Researcher: A tyrosine ringed by aspartates marks this site on a DUF4440 domain-containing protein from Burkholderiaceae. The binder is an antibody Fv, numbered sequentially along each chain.

Target: MKPEFSLLQMRDVWIDAYKYGDIDQLDFVQSAHFIVKRGETILTKQQQLGHIRTRLAANAWRADELNAHDETKDVMEHAEWATISGTGSMRQNGRVLSRFRFLELWLVSDGRWQVAALCYEDAGNREASS

Starting design: VH: QVQLQESGPGLVKPSETLSLTCTVSGFSLTGRRWHWVRQAPGKGLEWLGVIKGSGSAYYNTPFTSRLTISVDTSKNQFSLKLSSVTAADTAVYYCARRKVLALEHWGQGTLVTVSS VL: EIVLTQSPDFQSVTPKEKVTITCRASQSDWGFRHWYQQKPDQSPKLLIKHASTLESGIPSRFSGSGSGTDFTLTINSLEAEDAATYYCQQSSPRISTFGQGTKLEIK

Predicted starting complex, target first:
Amino acid sequence: MKPEFSLLQMRDVWIDAYKYGDIDQLDFVQSAHFIVKRGETILTKQQQLGHIRTRLAANAWRADELNAHDETKDVMEHAEWATISGTGSMRQNGRVLSRFRFLELWLVSDGRWQVAALCYEDAGNREASS
Amino acid sequence: QVQLQESGPGLVKPSETLSLTCTVSGFSLTGRRWHWVRQAPGKGLEWLGVIKGSGSAYYNTPFTSRLTISVDTSKNQFSLKLSSVTAADTAVYYCARRKVLALEHWGQGTLVTVSS
Amino acid sequence: EIVLTQSPDFQSVTPKEKVTITCRASQSDWGFRHWYQQKPDQSPKLLIKHASTLESGIPSRFSGSGSGTDFTLTINSLEAEDAATYYCQQSSPRISTFGQGTKLEIK
């Protein structure tokens, strides 16, 4: 049973939904047990969506001022699961504000690709000892 | 419980600007996508554009030079301005709310006639 | 630019018959597919979203299917109240387009 839409189509929907705080779209494309792991912090789907709702209500969701860019991207797609990993940057008006490494886990569920996990961490320079 | 209501002048002269407002009740504009769609008499639906509650908009290609969509979150309204109108812009104009890329809630529509 | 072509443009049908409306996209791969019903002097009403998911409150005689460029709306055992114009839509996060419409009338 092939998913109705391709992996990269669903990822494009997911990235756009996050950028603009589109709660209903995020709920559709993120799996029921979606998690975000940032360094040692873990957020559940409910916590992430709750945070976005709070920021939207305060007119403070600023993701549309910041753009995430894939600097490198490796896609490993199988019939019912996939990983997308690489390095990215957060940019504002063309300026790079931060860099990060990421890993996404995607699963086919209910006939569609759904993102099940996002792991990311700063790729900042810890090379120099302080 | 969600209601969308279009409002504005029903008659606009050629070369002038058509201006409509959609008032949303029962639901906040933030975190959602809001569309304008029109339908000329006897014709099909034509998608005009979409705006987010934050104010960013995308327009159907033929309208990019003439169409502006805007939001006023304090009034829970979003608006359409179409400049340099001709008789070809005579249509029923609908506002709609998007959910998961589908237009699930529609206003009742308002006829705008472009005539001298 | 994606163009959606519906077929037929018009069909006169007898109650209780099966009706199939097709929607063909000029390109595969982009956007979600939806179906809308519009009765005279009324706003469009969402029937089917994401190609095959019935919207809440829509009778089970309506169904949708398809993939790639070819999508269909099926009305099993047509009822008189189903006389309307039907539109397919393709939508992505940033753009959308409608088919030209299919008008169904009851004989």
């Amino acid at each position: 049973m092939k998913p109705e839409f391709s992996l990269l189509q669903m990822r494009d929907v997911w990235i756009d939904a996050y950028k603009y705080g589109d709660i209903d779209q995020l709920d559709f494309v993120q799996s029921a047990h979606f998690i975000v792991k940032r360094g040692e912090t873990i957020l559940t789907k409910q916590q992430q969506l709750g945070h976005i709702r709070t920021r939207l209500a305060a007119n403070a969701w600023r993701a549309d001022e910041l753009n995430a860019h894939d600097e490198t991207k490796d896609v490993m797609e199988h019939a019912e699961w996939a990983t997308i990993s690489g390095t990215g940057s957060m940019r504002q008006n063309g300026r790079v504000l931060s860099r990060f490494r990421f890993l996404e886990l995607w699963l086919v569920s209910d006939g569609r690709w759904q993102v099940a996990a996002l792991c990311y961490e700063d790729a900042g320079n810890r090379e120099a000892s302080s | 419980q969600v209601q969308l209501q279009e409002s504005g002048p029903g008659l606009v002269k050629p070369s002038e600007t058509l201006s409509l407002t959609c008032t949303v009740s029962g639901f906040s504009l933030t975190g959602r996508r809001w569309h304008w769609v029109r339908q000329a008499p006897g014709k099909g639906l034509e998608w005009l554009g979409v705006i987010k509650g934050s104010g960013s908009a995308y327009y159907n290609t033929p309208f990019t030079s003439r169409l502006t969509i805007s939001v006023d979150t304090s009034k829970n309204q979003f608006s359409l301005k179409l400049s340099s109108v001709t008789a070809a812009d005579t249509a029923v104009y609908y506002c709609a709310r998007r959910k998961v890329l589908a237009l699930e809630h529609w206003g009742q529509g308002t006829l705008v006639t472009v005539s001298s | 630019e994606i163009v959606l072509t519906q077929s037929p443009d018009f069909q006169s049908v007898t109650p209780k018959e099966k009706v199939t409306i097709t929607c063909r996209a000029s390109q595969s791969d982009w956007g979600f597919r939806h179906w809308y019903q519009q009765k005279p002097d009324q706003s469009p009403k969402l029937l089917i979203k994401h190609a095959s998911t019935l919207e809440s409150g829509i009778p089970s005689r309506f169904s949708g299917s398809g993939s790639g460029t070819d999508f269909t709306l099926t009305i099993n055992s047509l009822e008189a109240e189903d006389a309307a114009t039907y539109y397919c839509q393709q939508s992505s996060p940033r753009i959308s387009t409608f088919g030209q419409g299919t008008k169904l009338e009851i004989k």

Modeller: Every structure and binding effect here is a computer prediction, not a measurement. Antibody residues are labelled heavy or light; the rest are the target's.

Researcher: What does light Pro93 to Leu do?

Modeller: It ranks worse. The proline rests against target Val13 and Asp16, but the variant has no reliable pose, so the cause is unclear.

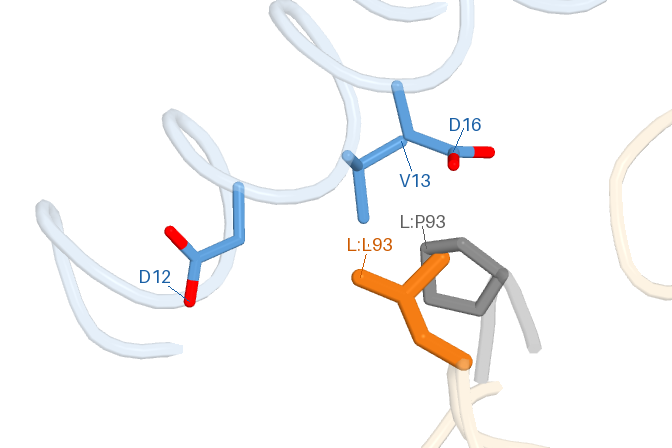
Light Pro93 to Leu near Asp12, Val13 and Asp16, with the old side chain gray, the new orange and target residues blue. Here and below, any dashes link polar atoms that lie close in one sampled model; only those that persist from model to model count as bonds in the text.

Researcher: And heavy Arg32 to Leu and Arg98 to Ser, with light Gly31 to Tyr and Ala51 to Gly?

Modeller: The predicted effect is negative. Serine cannot keep heavy Arg98's salt bridge to Asp22, and the other three original residues only graze the target. With the new pose uncertain, no single edit takes the blame.

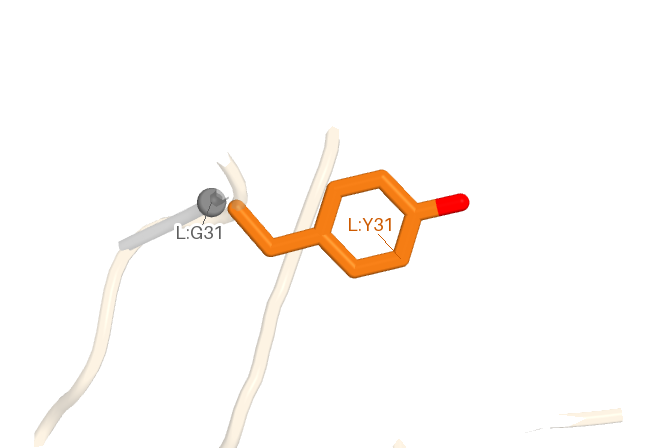
Light Gly31 to Tyr, with no target residue close enough to draw.

Researcher: What about light Asp29 to Gln, with light Gly31, Phe32 and Ala51 each to Tyr?

Modeller: That is predicted to destabilize the complex. Originally, light Asp29 has a backbone hydrogen bond with Gln9, and light Phe32 nestles against Phe5, Met10 and Phe28. The tyrosines may crowd this hydrophobic patch, though their placement is unresolved.

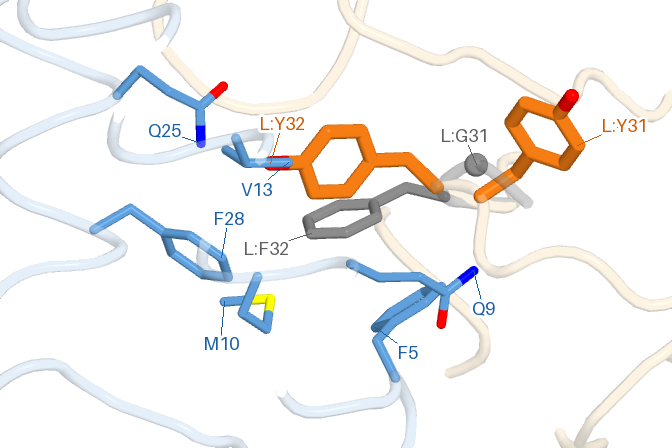
Light Phe32 and Gly31 to Tyr, overlaid on the earlier pose near Phe5, Met10 and Phe28.

Researcher: Heavy Arg32 to Asn, Ser54 to Trp and Val100 to Tyr, plus light Phe32 to Val?

Modeller: This ranks worse, so the start remains the working design. There, heavy Ser54 hydrogen-bonds to Asp64, while heavy Val100 and light Phe32 share Phe28. Shrinking the antibody's ring could cost packing, but no dependable pose confirms it.

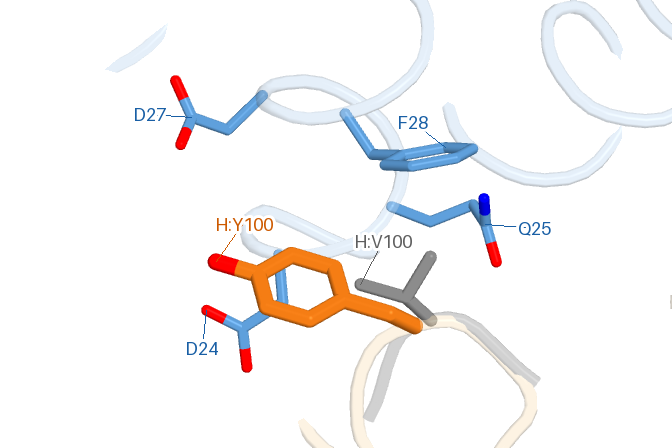
Heavy Val100 to Tyr, overlaid on the earlier pose near Asp24 and Phe28.

Researcher: How does heavy Lys52 to Tyr fare?

Modeller: It is predicted to bind more tightly and becomes the working design. This CDR-H2 position still lies against Tyr20 and gains a hydrogen bond to Asp16; a ring with a hydroxyl plausibly suits both neighbours. Heavy Arg33 shifts its packing from Tyr20 to Asp22, heavy Ser56 meets Tyr20, and heavy Ser54 releases Asp64.

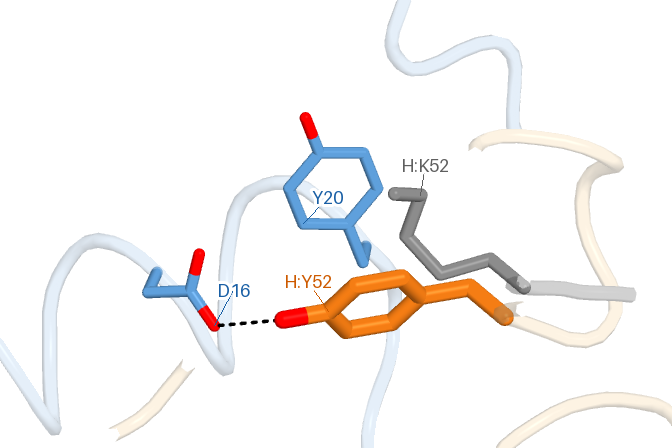
Heavy Lys52 to Tyr beside Asp16 and Tyr20.

Researcher: Light Trp30 to Phe?

Modeller: It is predicted to be neutral and is not kept. In CDR-L1, packing against Gln9 gives way to a backbone hydrogen bond with it, apparently an even trade.

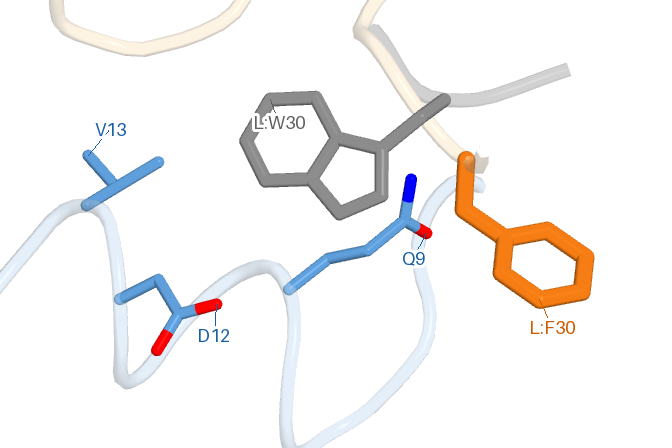
Light Trp30 to Phe near Gln9, Asp12 and Val13.

Researcher: And heavy Val100 to Tyr alone?

Modeller: It ranks about the same, so valine stays. The larger CDR-H3 side chain reaches Asp24 as well as Phe28. Contacts also form elsewhere, but light Trp30 loses its packing against Gln9, and no net benefit emerges.

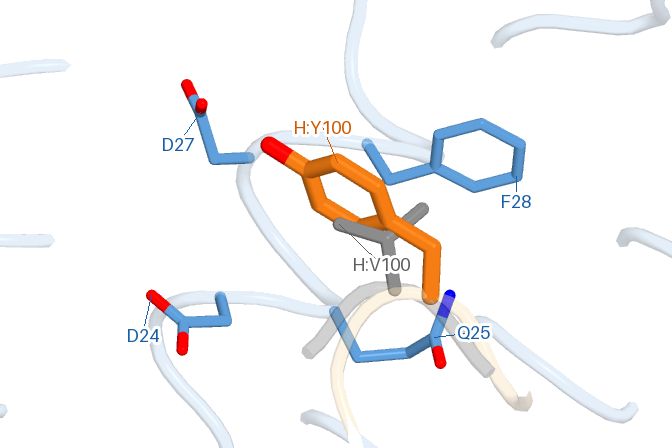
Heavy Val100 to Tyr beside Asp24 and Phe28.

Researcher: What of heavy Thr30 to Tyr, Gly31 to Trp and Arg33 to Asp, in CDR-H1?

Modeller: They are predicted to be strongly deleterious. The threonine skims Leu56, the glycine bonds backbone to backbone with Ile23, and the arginine forms salt bridges with Asp16 and Asp22. An aspartate would probably repel those acids, and the rings may clash, but no trustworthy pose separates these explanations.

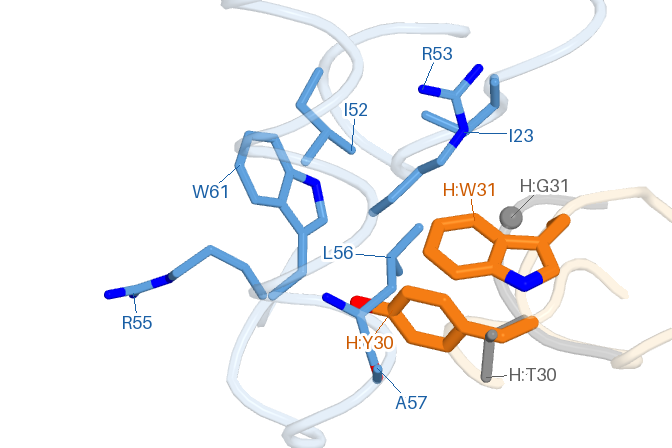
Heavy Gly31 to Trp and Thr30 to Tyr, overlaid on the earlier pose near Ile23 and Leu56.

Researcher: Heavy Tyr58 to Trp?

Modeller: The predicted effect is positive, and the edit is kept. This CDR-H2 position exchanges a hydrogen bond to Tyr20 for a glancing touch, so the contacts do not explain the gain.

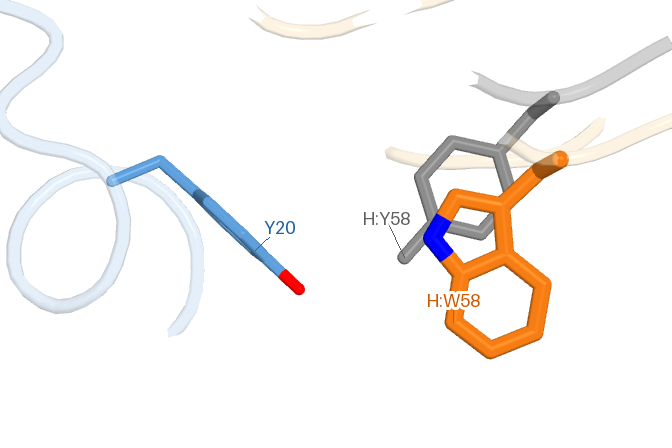
Heavy Tyr58 to Trp beside Tyr20.

Researcher: Heavy Gly31 to Asn, Arg33 to Pro, Tyr52 to Ser and Lys99 to Gly?

Modeller: That variant ranks far worse and cannot be placed reliably. It removes the arginine bridging Asp16 and Asp22, the tyrosine engaging Asp16 and Tyr20, and the lysine lying against Asp24, probably too much support to lose together.

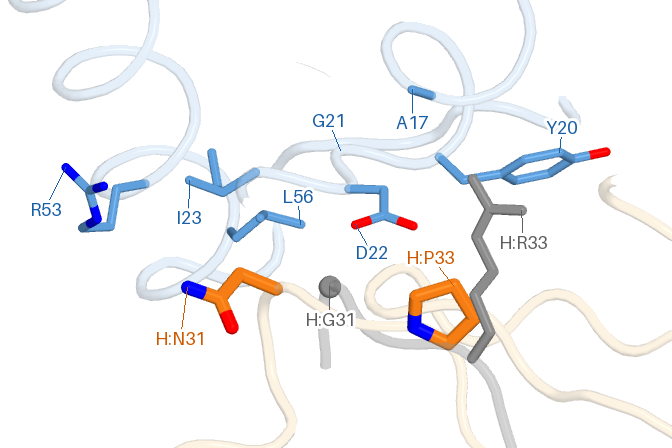
Heavy Arg33 to Pro and Gly31 to Asn near Tyr20, Asp22 and Ile23.

Researcher: Suppose heavy Thr30 goes to Ser, Trp58 back to Tyr and Arg98 to Gln, with light Pro93 to Leu?

Modeller: The set is predicted to stabilize the complex and is carried forward. Light Leu93, in CDR-L3, covers Asp12 as well as Val13 and Asp16. Heavy Tyr58 regains its bond to Tyr20, while heavy Ser30 and Gln98 remain marginal. Heavy Arg33 adds a hydrogen bond to Gln25, and heavy Tyr52 loses its bond to Asp16. Since the leucine alone ranks worse in the starting design, either context matters or the other edits outweigh it.

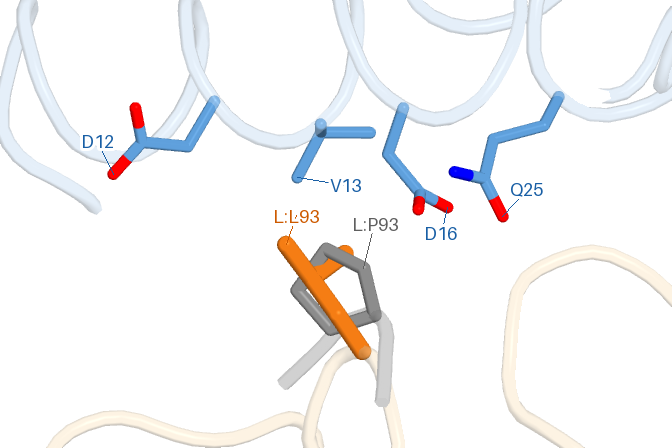
Light Pro93 to Leu near Asp12, Val13 and Asp16.

Researcher: Heavy Arg33 to Phe, Ser56 to Gly and Lys99 to Ala, with light Leu93 to Pro?

Modeller: This is predicted to bind much more weakly. Heavy Phe33 leans on Tyr20 but cannot replace the polar links to Asp16, Asp22 and Gln25. Heavy Gly56 loses touch, heavy Ala99 scarcely reaches Asp24, and light Pro93 holds only Asp16. The losses likely add up.

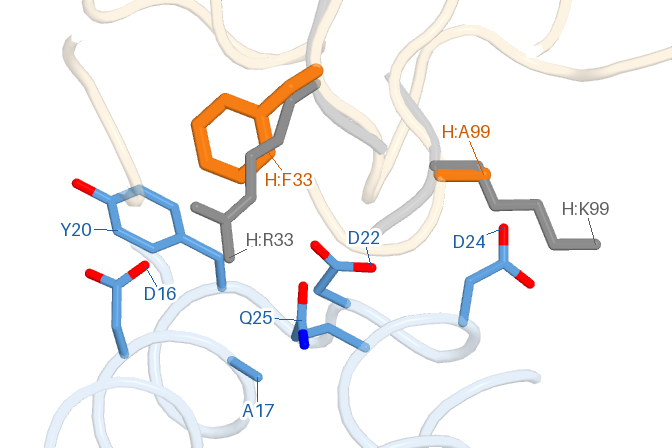
Heavy Arg33 to Phe and Lys99 to Ala near Asp16, Tyr20, Asp22 and Asp24.

Researcher: Light Arg94 to Ser?

Modeller: The predicted effect is negligible, and arginine stays. In the working design it only brushes Asp16, so serine's lack of contact presumably costs little.

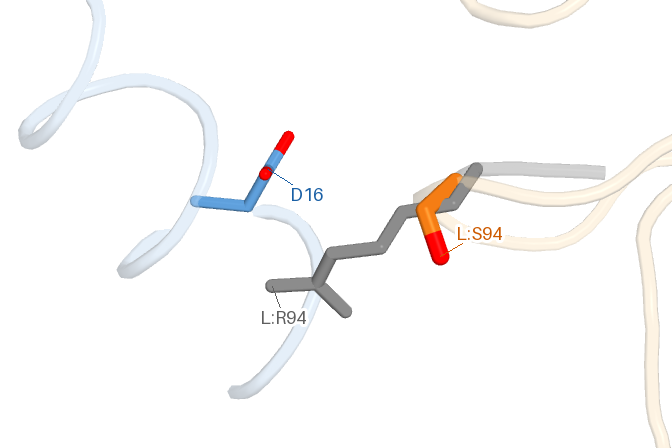
Light Arg94 to Ser near Asp16.

Researcher: What about heavy Ser56 to Asp?

Modeller: It is predicted to be beneficial and joins the working design. A faint touch on Tyr20 becomes packing and a hydrogen bond, plausibly because carboxylates are good acceptors for a tyrosine hydroxyl. Among other shifts, heavy Leu101 settles against Gln25 as heavy Arg33 releases it.

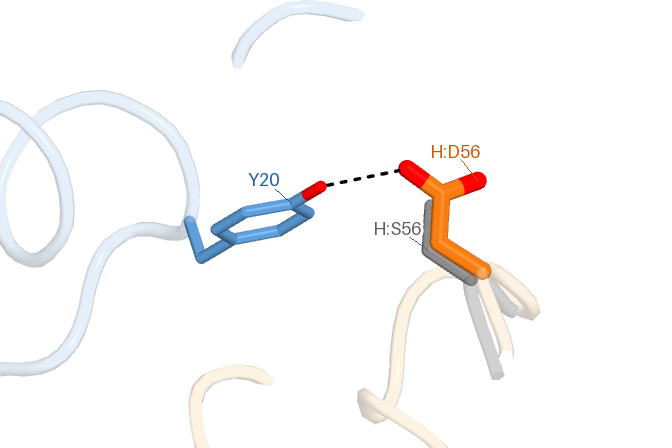
Heavy Ser56 to Asp beside Tyr20.

Researcher: And heavy Arg33 to Gln?

Modeller: It ranks level and is not adopted. Salt bridges with Asp16 and Asp22 give way to hydrogen bonds with Asp22 and Gln25, suggesting that a neutral polar side chain can stand in for the charge.

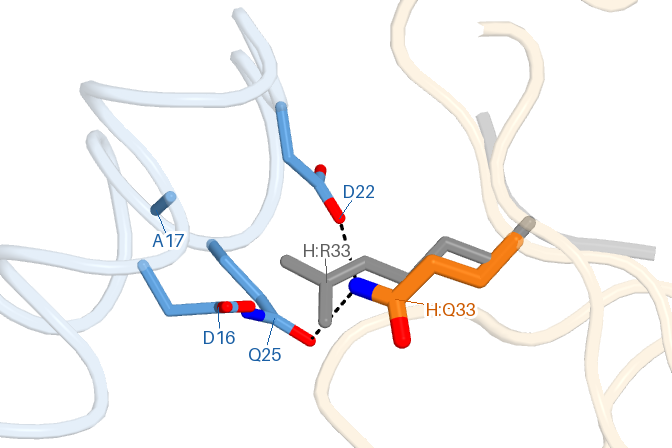
Heavy Arg33 to Gln near Asp16, Asp22 and Gln25.

Researcher: Heavy Leu101 to Phe, with light Ala51 to Lys and Ser92 to Asn?

Modeller: The variant ranks better, and all three are kept. Heavy Phe101 meets Val13 and Gln25 as leucine does, light Lys51 turns a slight CDR-L2 contact with Glu4 into a salt bridge, and light position 92 still has no steady partner. The charge pair or the broader ring could be responsible; neither is isolated.

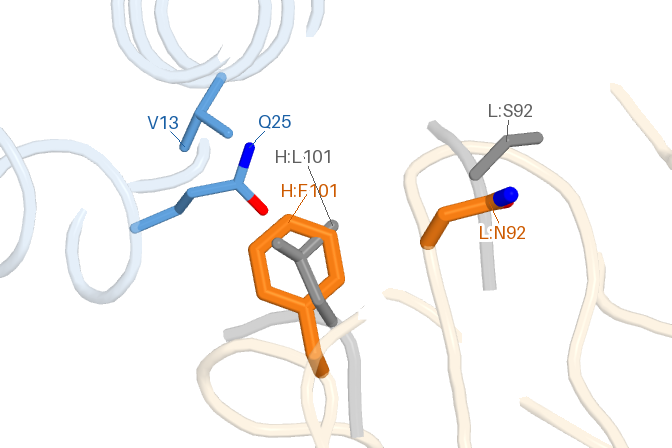
Heavy Leu101 to Phe and light Ser92 to Asn, with Val13 and Gln25.

Researcher: Heavy Tyr58 to Phe and Phe101 to Ser, with light Leu93 and Arg94 both to Tyr?

Modeller: That is predicted to destabilize the complex greatly. Heavy Ser101 abandons Val13 and Gln25, light Tyr93 loses Asp12, and light Tyr94 forfeits the salt bridge that arginine now makes with Asp16. Heavy position 58 grazes Tyr20 either way. Lost packing and lost charge pairing probably both contribute.

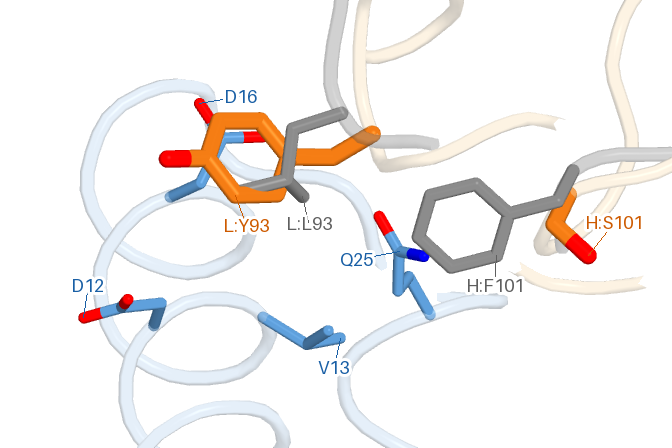
Light Leu93 to Tyr and heavy Phe101 to Ser near Asp12, Val13, Asp16 and Gln25.

Researcher: Which design is best overall?

Modeller: The working design, which ranks far better than the start and has a confidently predicted interface. Its new residues are heavy Ser30, Tyr52, Asp56, Gln98 and Phe101, and light Lys51, Asn92 and Leu93.

Final design: VH: QVQLQESGPGLVKPSETLSLTCTVSGFSLSGRRWHWVRQAPGKGLEWLGVIYGSGDAYYNTPFTSRLTISVDTSKNQFSLKLSSVTAADTAVYYCARQKVFALEHWGQGTLVTVSS VL: EIVLTQSPDFQSVTPKEKVTITCRASQSDWGFRHWYQQKPDQSPKLLIKHKSTLESGIPSRFSGSGSGTDFTLTINSLEAEDAATYYCQQSNLRISTFGQGTKLEIK

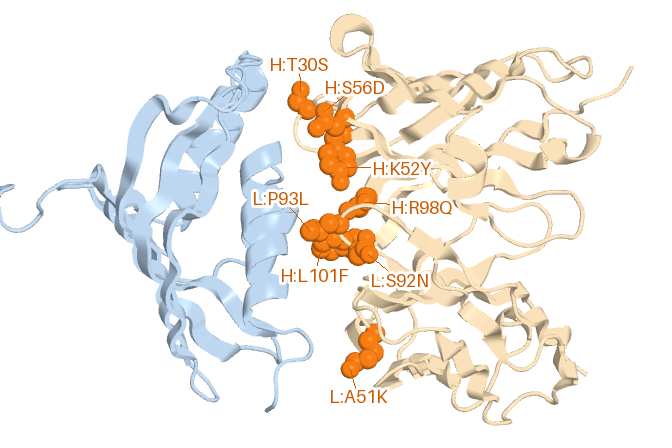
The final complex, target pale blue and antibody pale orange, with side chains that differ from the start as orange spheres.

Researcher: So what does this target want?

Modeller: The predictions favor surrounding Tyr20 with an aromatic ring at heavy 52 and a hydrogen-bond acceptor at heavy 56. The target's acids suit basic or polar partners: arginine or glutamine at heavy 33 for Asp22, heavy Arg97 and Lys99 for Asp24, light Arg94 for Asp16, and light Lys51 for Glu4. Hydrophobic side chains at heavy 100 and 101 and light 30, 32 and 93 cover Phe5, Val13 and Phe28.

They disfavor acidic or nonpolar residues at heavy 33, added bulk at position 31 of either chain, and shrinking heavy 99, heavy 101 or light 32, although each of these warnings rests on combined edits.